# Nanobody mutations against a DUF86 domain-containing protein

Target, a DUF86 domain-containing protein from unclassified Hoeflea: MIDDPYLADMMKSMLAWCEKAETIASYQQLDSFRVDEIRQLALAKVVEQIGETAGRMLERWPDWVKANQQLRLIDAYAMRNRLVHGYDRIDLEILFYTARETVPQLAAQLRTILGGFDDKS

Starting nanobody, numbered sequentially along the chain: QVQLVESGGGLVQAGGSLRLSCAASGSTLYIVEMGWYRQAPGKQREVVATSGGWDFKEYADSVKGRFTISRDNDKNTVDLQMNNLKPEDTADYYCRAIALDDDLEEYDYWGQGTQVTVSS

The predicted pose of the binder on its target:
């Protein structure tokens, strides 16, 4: 499935960002997140990096991305574009639920694909 | 290039309903957001509702609970179900799409608009 080690490395980088997002959001309720500016900035940066990595994958491996539409990498890139215009332009609720629901699904999918490539336990 | 065609506008009594529809057609772009904006006479154009990446939806406060946006990514269509319409909802309604080309450059497209008139 994954014959290109650069693609595998890019997916590992994305997974590492996903795991950071999960950690940042795991102790929060939406109301507490709304007043935690440090976590807001950290999460926005992490989600931005997930989207930046998605953009690089779209540019280098467009056929692979089309074959793996379940990953929704186009949506990740679109979110990065929204975040580049400034954090005050994004609804904090959207950012929070991206990290709590959408990103864990992406992480699980990445782990499945990478588990078929690596000998890691 | 993307073309946006709106439909569904018209005249309706206060308390009534309308459904606006917008279809995006054209070449090979990735449509990443679609939405509805409106402009009443003598006012600035304002956002009504958007449907963006990962299917997140946003609504203007003035329409929450009355309007519902829905998007079909396979057909590149976006609909706006407008319920419990009020005279202050009278405006030209415009479809907007944000798209990416093959180089991931972002483009902004607007429809020609459809008139909604809500009579008392």
């Amino acid at each position: 499935m994954i014959d290109d080690p650069y693609l595998a490395d890019m997916m590992k980088s994305m997974l590492a960002w996903c795991e950071k997002a999960e950690t940042i959001a795991s102790y929060q309720q939406l109301d507490s997140f709304r007043v935690d500016e440090i976590r807001q900035l950290a999460l926005a940066k992490v989600v931005e990096q997930i989207g930046e990595t998605a953009g690089r994958m779209l540019e280098r491996w467009p056929d692979w991305v089309k074959a793996n539409q379940q990953l929704r990498l186009i949506d990740a890139y679109a979110m990065r574009n929204r975040l580049v215009h400034g954090y005050d332009r994004i609804d904090l609720e959207i950012l929070f639920y991206t990290a709590r629901e959408t990103v864990p699904q992406l992480a699980a999918q990445l782990r499945t694909i990478l588990g078929g490539f690596d000998d890691k336990s | 290039q993307v073309q946006l065609v709106e439909s569904g506008g018209g005249l309706v009594q206060a308390g009534g309903s309308l459904r606006l529809s917008c279809a995006a057609s054209g070449s090979t772009l990735y449509i990443v957001e679609m939405g509805w904006y409106r402009q009443a006479p003598g006012k600035q154009r304002e956002v009504v509702a958007t449907s963006g990446g990962w299917d997140f939806k946003e609504y203007a406060d003035s329409v929450k609970g009355r309007f519902t946006i829905s998007r079909d990514n396979d057909k590149n269509t976006v609909d706006l179900q407008m319920n419990n319409l009020k005279p202050e909802d009278t405006a030209d309604y415009y479809c907007r799409a944000i798209a990416l080309d093959d180089d991931l450059e972002e483009y902004d497209y607007w429809g020609q608009g459809t008139q909604v008139t809500v009579s008392s």

All structures and binding effects here are computational predictions, with no experimental measurement behind them.

## 1. G52L

Gly52, in the binder's CDR2, has no steady contact with the target. Would you expect G52L to improve, impair or maintain binding?

Result: It likely improves binding, and this candidate becomes the parent. Leu52 rests against the target's Arg82, probably adding nonpolar contact with the arginine's long stem where glycine offers no side chain.

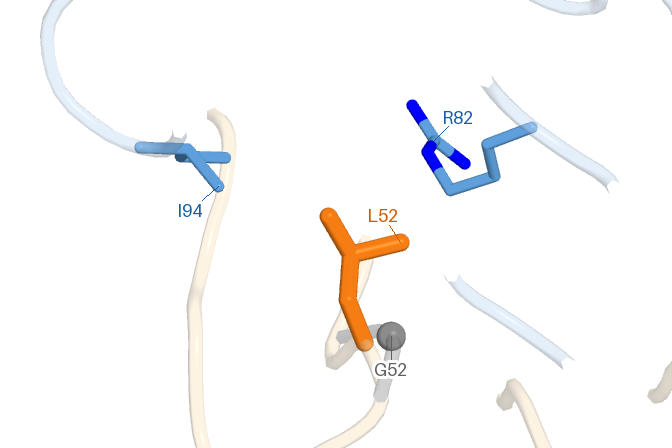
G52L near Arg82 and Ile94, with the old side chain in gray, the new one in orange and target residues in blue. Each close-up shows one of several predicted models, with close polar atoms joined by dashes; the text goes by what most predictions agree on, which may be fewer bonds.

## 2. Y30F and G53Y

The binder's Tyr30 (CDR1) touches the target's Lys66 and Ile74, while Gly53 (CDR2) only grazes Asp75. Do Y30F and G53Y make the binder stick better?

Result: No, predicted binding stays roughly where it was, and the parent is kept. Phe30 adds the target's Leu58 and Pro62, and Tyr53 meets Asp75, Ala78, Met79 and Arg82. However, the binder's Trp54 loses Met79 and Thr98, and Phe56 loses Met79, so gains and losses may cancel.

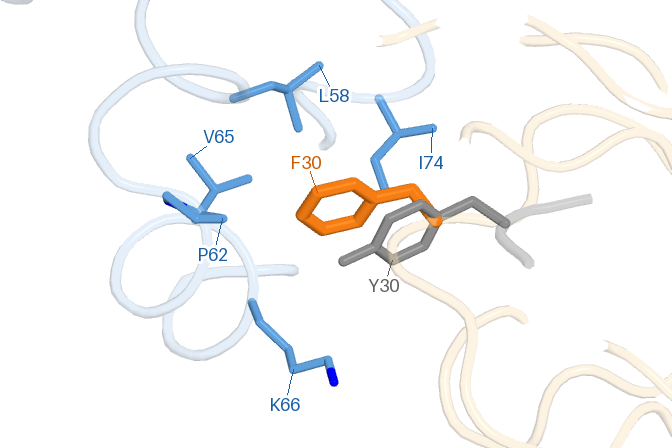
Y30F near the target's Leu58, Pro62, Lys66 and Ile74.

## 3. F56V and L104N

The binder's Phe56 (CDR2) lies against the target's Met79, Ile94, Tyr97 and Thr98. Leu104 (CDR3) touches Gly55, Leu58, Glu59 and Tyr77. Is the F56V and L104N candidate an improvement on the parent?

Result: No, it is predicted to be a large step backward. Val56 reaches only Ile94. Asn104 keeps Leu58 and Tyr77 and hydrogen-bonds to Gly55's backbone, while the binder's Trp54 gains a hydrogen bond to Arg72's backbone. These bonds apparently cannot replace the lost hydrophobic packing, though either mutation could be responsible.

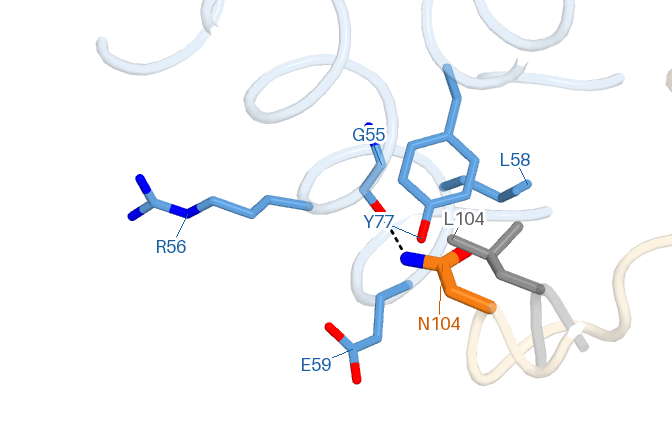
L104N near the target's Gly55, Leu58, Glu59 and Tyr77.

## 4. I98V and E106F

In the binder's CDR3, Ile98 has no steady target contact and Glu106 hydrogen-bonds to the target's Asn81. What effect would you estimate for I98V with E106F?

Result: They likely improve binding, and both enter the new parent. Val98 makes no steady contact either, while Phe106 lies against Tyr77, Ala78 and Asn81. The binder's Leu104 loses Gly55 but gains a backbone hydrogen bond to Tyr77. An aromatic ring plausibly suits this helical surface better than a charge, although the mutations are not tested separately.

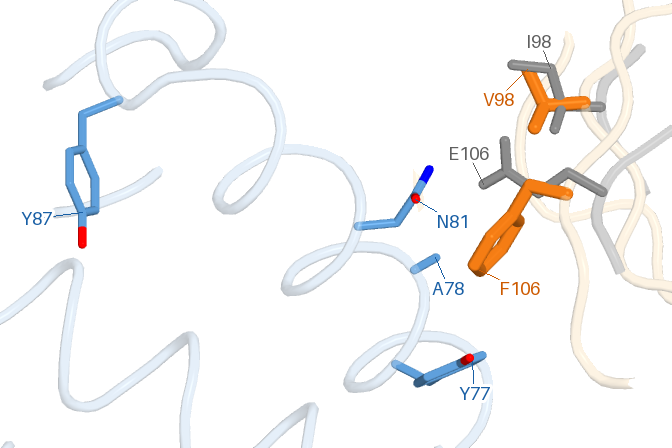
E106F and I98V, with the target's Tyr77, Ala78, Asn81 and Tyr87.

## 5. L52W and F56L

The binder's Leu52 touches the target's Arg82, and Phe56 now contacts Ile94, Tyr97 and Thr98. Do L52W and F56L strengthen binding?

Result: No, predicted binding is far worse. Trp52 spreads across Met79, Arg82 and Ile94, Leu56 retains only Ile94, and the binder's Leu104 loses its hydrogen bond to Tyr77. The bulky tryptophan may crowd the patch it shares with position 56.

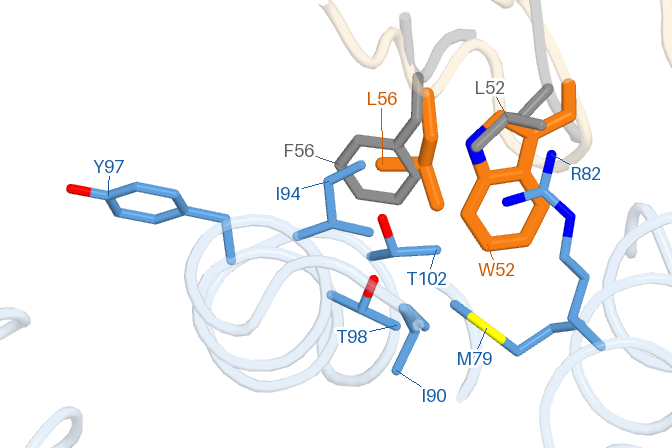
F56L and L52W near the target's Met79, Arg82, Ile94, Tyr97 and Thr98.

## 6. E58I and L100Y

The binder's Glu58 (CDR2) forms a salt bridge with the target's Arg82, touches Ile94 and sits near the like-charged Asp91. Leu100 (CDR3) contacts Tyr77. Would E58I with L100Y improve on the parent?

Result: No, the prediction is a step backward. Ile58 keeps only Ile94, shedding the repulsion but also the salt bridge. Tyr100 touches Ile74, Tyr77 and Ala78 and hydrogen-bonds to Asn81, while the binder's Phe106 loses Tyr77 and Ala78, and Leu104 loses its hydrogen bond. Both the missing charge pair and competition within CDR3 could contribute.

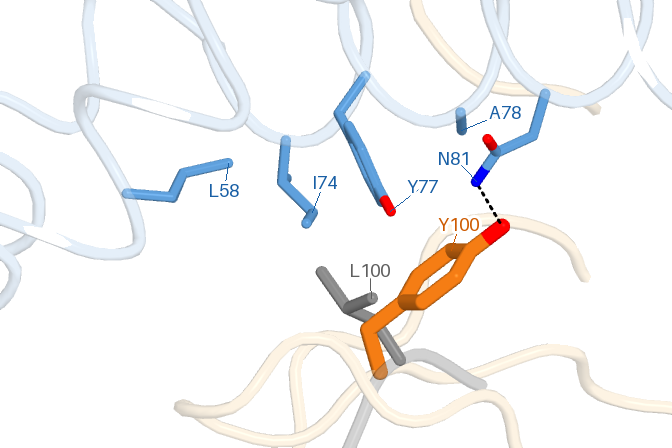
L100Y near the target's Ile74, Tyr77, Ala78 and Asn81.

## 7. F56V and L100V

The binder's Phe56 covers the target's Ile94, Tyr97 and Thr98, and Leu100 leans on Tyr77. Will F56V with L100V improve, impair or maintain binding?

Result: The pair likely impairs it. Val56 touches Met79 and Ile94, and Val100 trades Tyr77 for Ile74. Both valines seem too short to reach the target's tyrosines, but their separate costs are unknown.

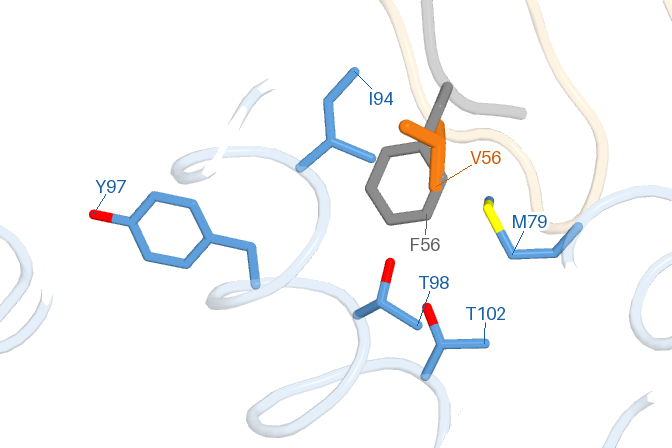
F56V near the target's Met79, Ile94, Tyr97 and Thr98.

## 8. F106Y

The binder's Phe106 sits against the target's Tyr77, Ala78 and Asn81. Does F106Y give a tighter hold?

Result: No, it makes predicted binding worse. Tyr106 touches and hydrogen-bonds to Asn81 but leaves Tyr77 and Ala78. The binder's Leu104 regains Gly55 and loses its bond to Tyr77. Satisfying the added hydroxyl may pull the ring away from more valuable packing.

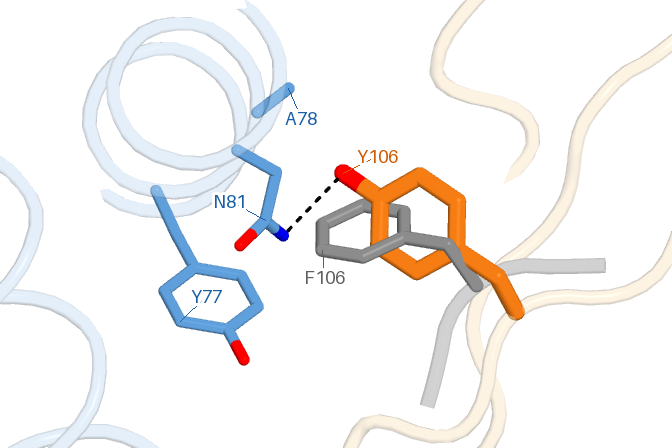
F106Y beside the target's Tyr77, Ala78 and Asn81.

## 9. V32T

The binder's Val32 (CDR1) touches the target's Ala78. Is V32T an improvement on the parent?

Result: No, the two are predicted to be roughly equal, so Val32 stays. Thr32 keeps the Ala78 contact, suggesting that a small branched shape matters more here than polarity.

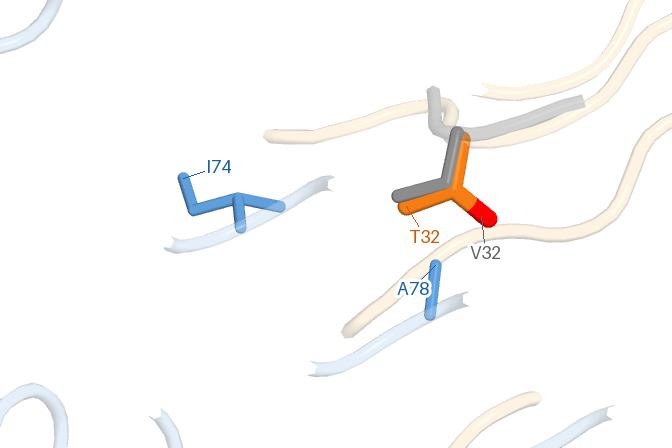
V32T near the target's Ile74 and Ala78.

## 10. Y30E and F56L

The binder's Tyr30 now touches just the target's Ile74, while Phe56 meets Ile94, Tyr97 and Thr98. How do you expect Y30E with F56L to affect binding?

Result: They likely maintain it, and neither is adopted. Glu30 still contacts Ile74, and Leu56 holds Ile94 and Tyr97. Leucine can apparently stand in at position 56, which casts suspicion on L52W in candidate 5.

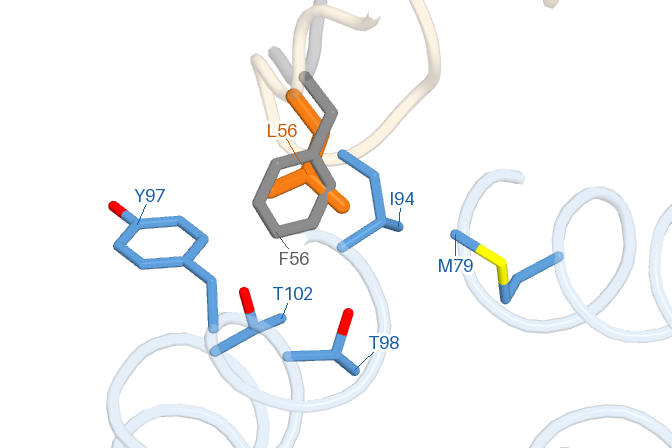
F56L near the target's Ile94, Tyr97 and Thr98.

## 11. D55W and L104Y

The binder's Asp55 (CDR2) forms a salt bridge with the target's Arg72. Leu104 touches Leu58, Glu59 and Tyr77, with a backbone hydrogen bond to Tyr77. Do D55W and L104Y help the binder stick?

Result: No, predicted binding is far worse. The pose shifts and the salt bridge disappears. Trp55 contacts Asp75, Ala76, Met79, Thr98 and Thr102, while the binder's Trp54 loses Asp75, Ala76 and Met79. Tyr104 keeps the hydrogen bond but no longer packs against Tyr77. The new tryptophan seems to displace its neighbour, though L104Y may share the cost.

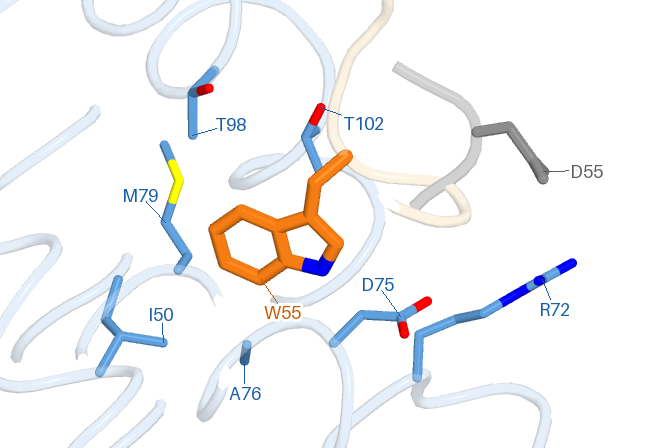
D55W near the target's Arg72, Asp75, Met79 and Thr102, with the old binder laid onto the new pose.

## 12. K57T

The binder's Lys57 (CDR2) only brushes the target's Ile94. Does the K57T candidate surpass the parent?

Result: No, it is predicted to be about equal, and Lys57 remains. Thr57 is just as marginal to the interface, which probably explains the indifference.

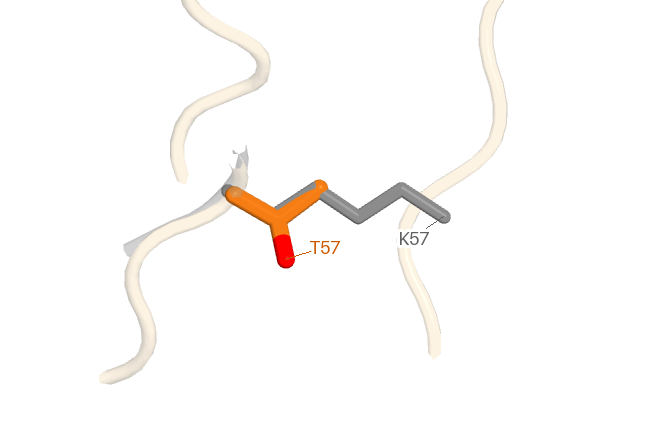
K57T, with no target residue close enough to be drawn.

## 13. Y30I and K57W

The binder's Tyr30 contacts the target's Ile74, and Lys57 skims Ile94. Would you expect Y30I with K57W to improve, impair or maintain binding?

Result: They likely impair it. The pose shifts, with Ile30 reaching Leu58, Pro62, Lys66 and Ile74 and Trp57 finding no steady contact. The binder's Glu33 loses a salt bridge to Arg82, and Phe56 loses Tyr97 and Thr98. These losses may outweigh the gains in CDR1, but the contacts do not reveal which mutation causes the shift.

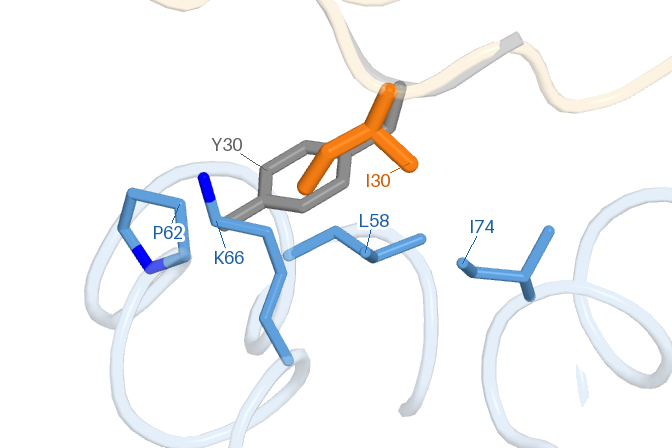
Y30I near the target's Leu58, Pro62, Lys66 and Ile74, with the old binder laid onto the new pose.

## 14. W54E

The binder's Trp54 (CDR2) touches the target's Arg72, Asp75, Ala76, Met79, Thr98 and Thr102, and its backbone hydrogen-bonds to Asp75. Does W54E make binding stronger?

Result: No, predicted binding is far worse, and the candidate cannot be placed reliably on the target. Glutamate presumably cannot fill the space the indole ring occupies, and it would bring negative charge close to Asp75.

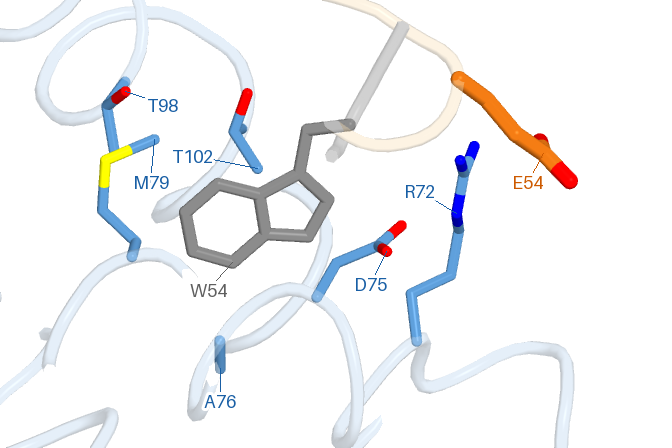
W54E near the target's Arg72, Asp75, Met79 and Thr98, with the variant laid onto the earlier design's pose.

## 15. Y30I and G53P

The binder's Tyr30 rests on the target's Ile74, and Gly53 makes only glancing contact with Asp75. Is Y30I with G53P an improvement on the parent?

Result: Yes, a predicted improvement, and both mutations are kept. Ile30 retains Ile74, while Pro53 fits against Asp75, Ala78 and Met79. Unlike tyrosine in candidate 2, proline leaves the contacts of the binder's Trp54 intact, and it may stiffen the loop. Its contribution is not isolated from that of Y30I.

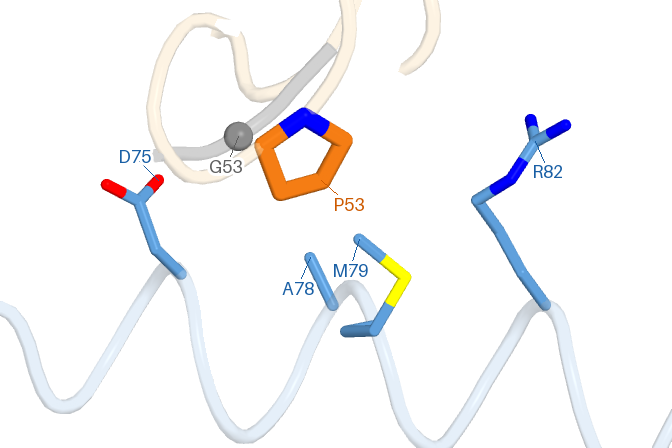
G53P near the target's Asp75, Ala78, Met79 and Arg82.

## What this target wants from a binder

Candidate 15 is the best design overall, carrying Y30I, G52L, G53P, I98V and E106F. Its interface is modelled with confidence, and its predicted binding is far better than that of the starting nanobody.

Final sequence: QVQLVESGGGLVQAGGSLRLSCAASGSTLIIVEMGWYRQAPGKQREVVATSLPWDFKEYADSVKGRFTISRDNDKNTVDLQMNNLKPEDTADYYCRAVALDDDLEFYDYWGQGTQVTVSS

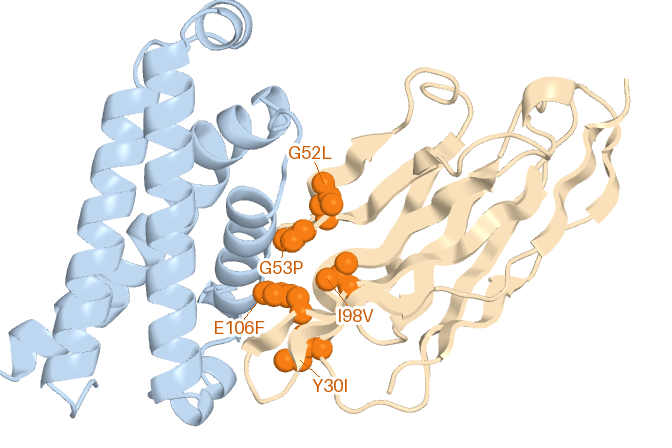
The final complex, with the target in pale blue, the binder in pale orange and side chains that differ from the start as orange spheres.

The predictions favor a CDR2 anchored by Trp54 between the target's helical stretches around Met79 and Thr98. Nearby, they favor leucine at binder position 52, a compact proline at 53, and a sizeable hydrophobe at 56 that reaches the target's Ile94 and Tyr97. The best design also keeps acidic residues facing the target's arginines: Asp55 with Arg72, and Glu33 and Glu58 with Arg82.

In CDR3, the predictions favor nonpolar side chains around the target's Tyr77, namely Leu100, Leu104 and Phe106, with phenylalanine preferred to tyrosine. Binder position 30 appears permissive, and positions 32 and 57 accept threonine.

The clearest things to avoid are a charge in place of Trp54 and a hydroxyl on Phe106. Paired mutations also argue, less directly, against valine at 56, sacrificed salt bridges, and bulky rings at 52, 55 or 100 that take over a neighbour's contacts.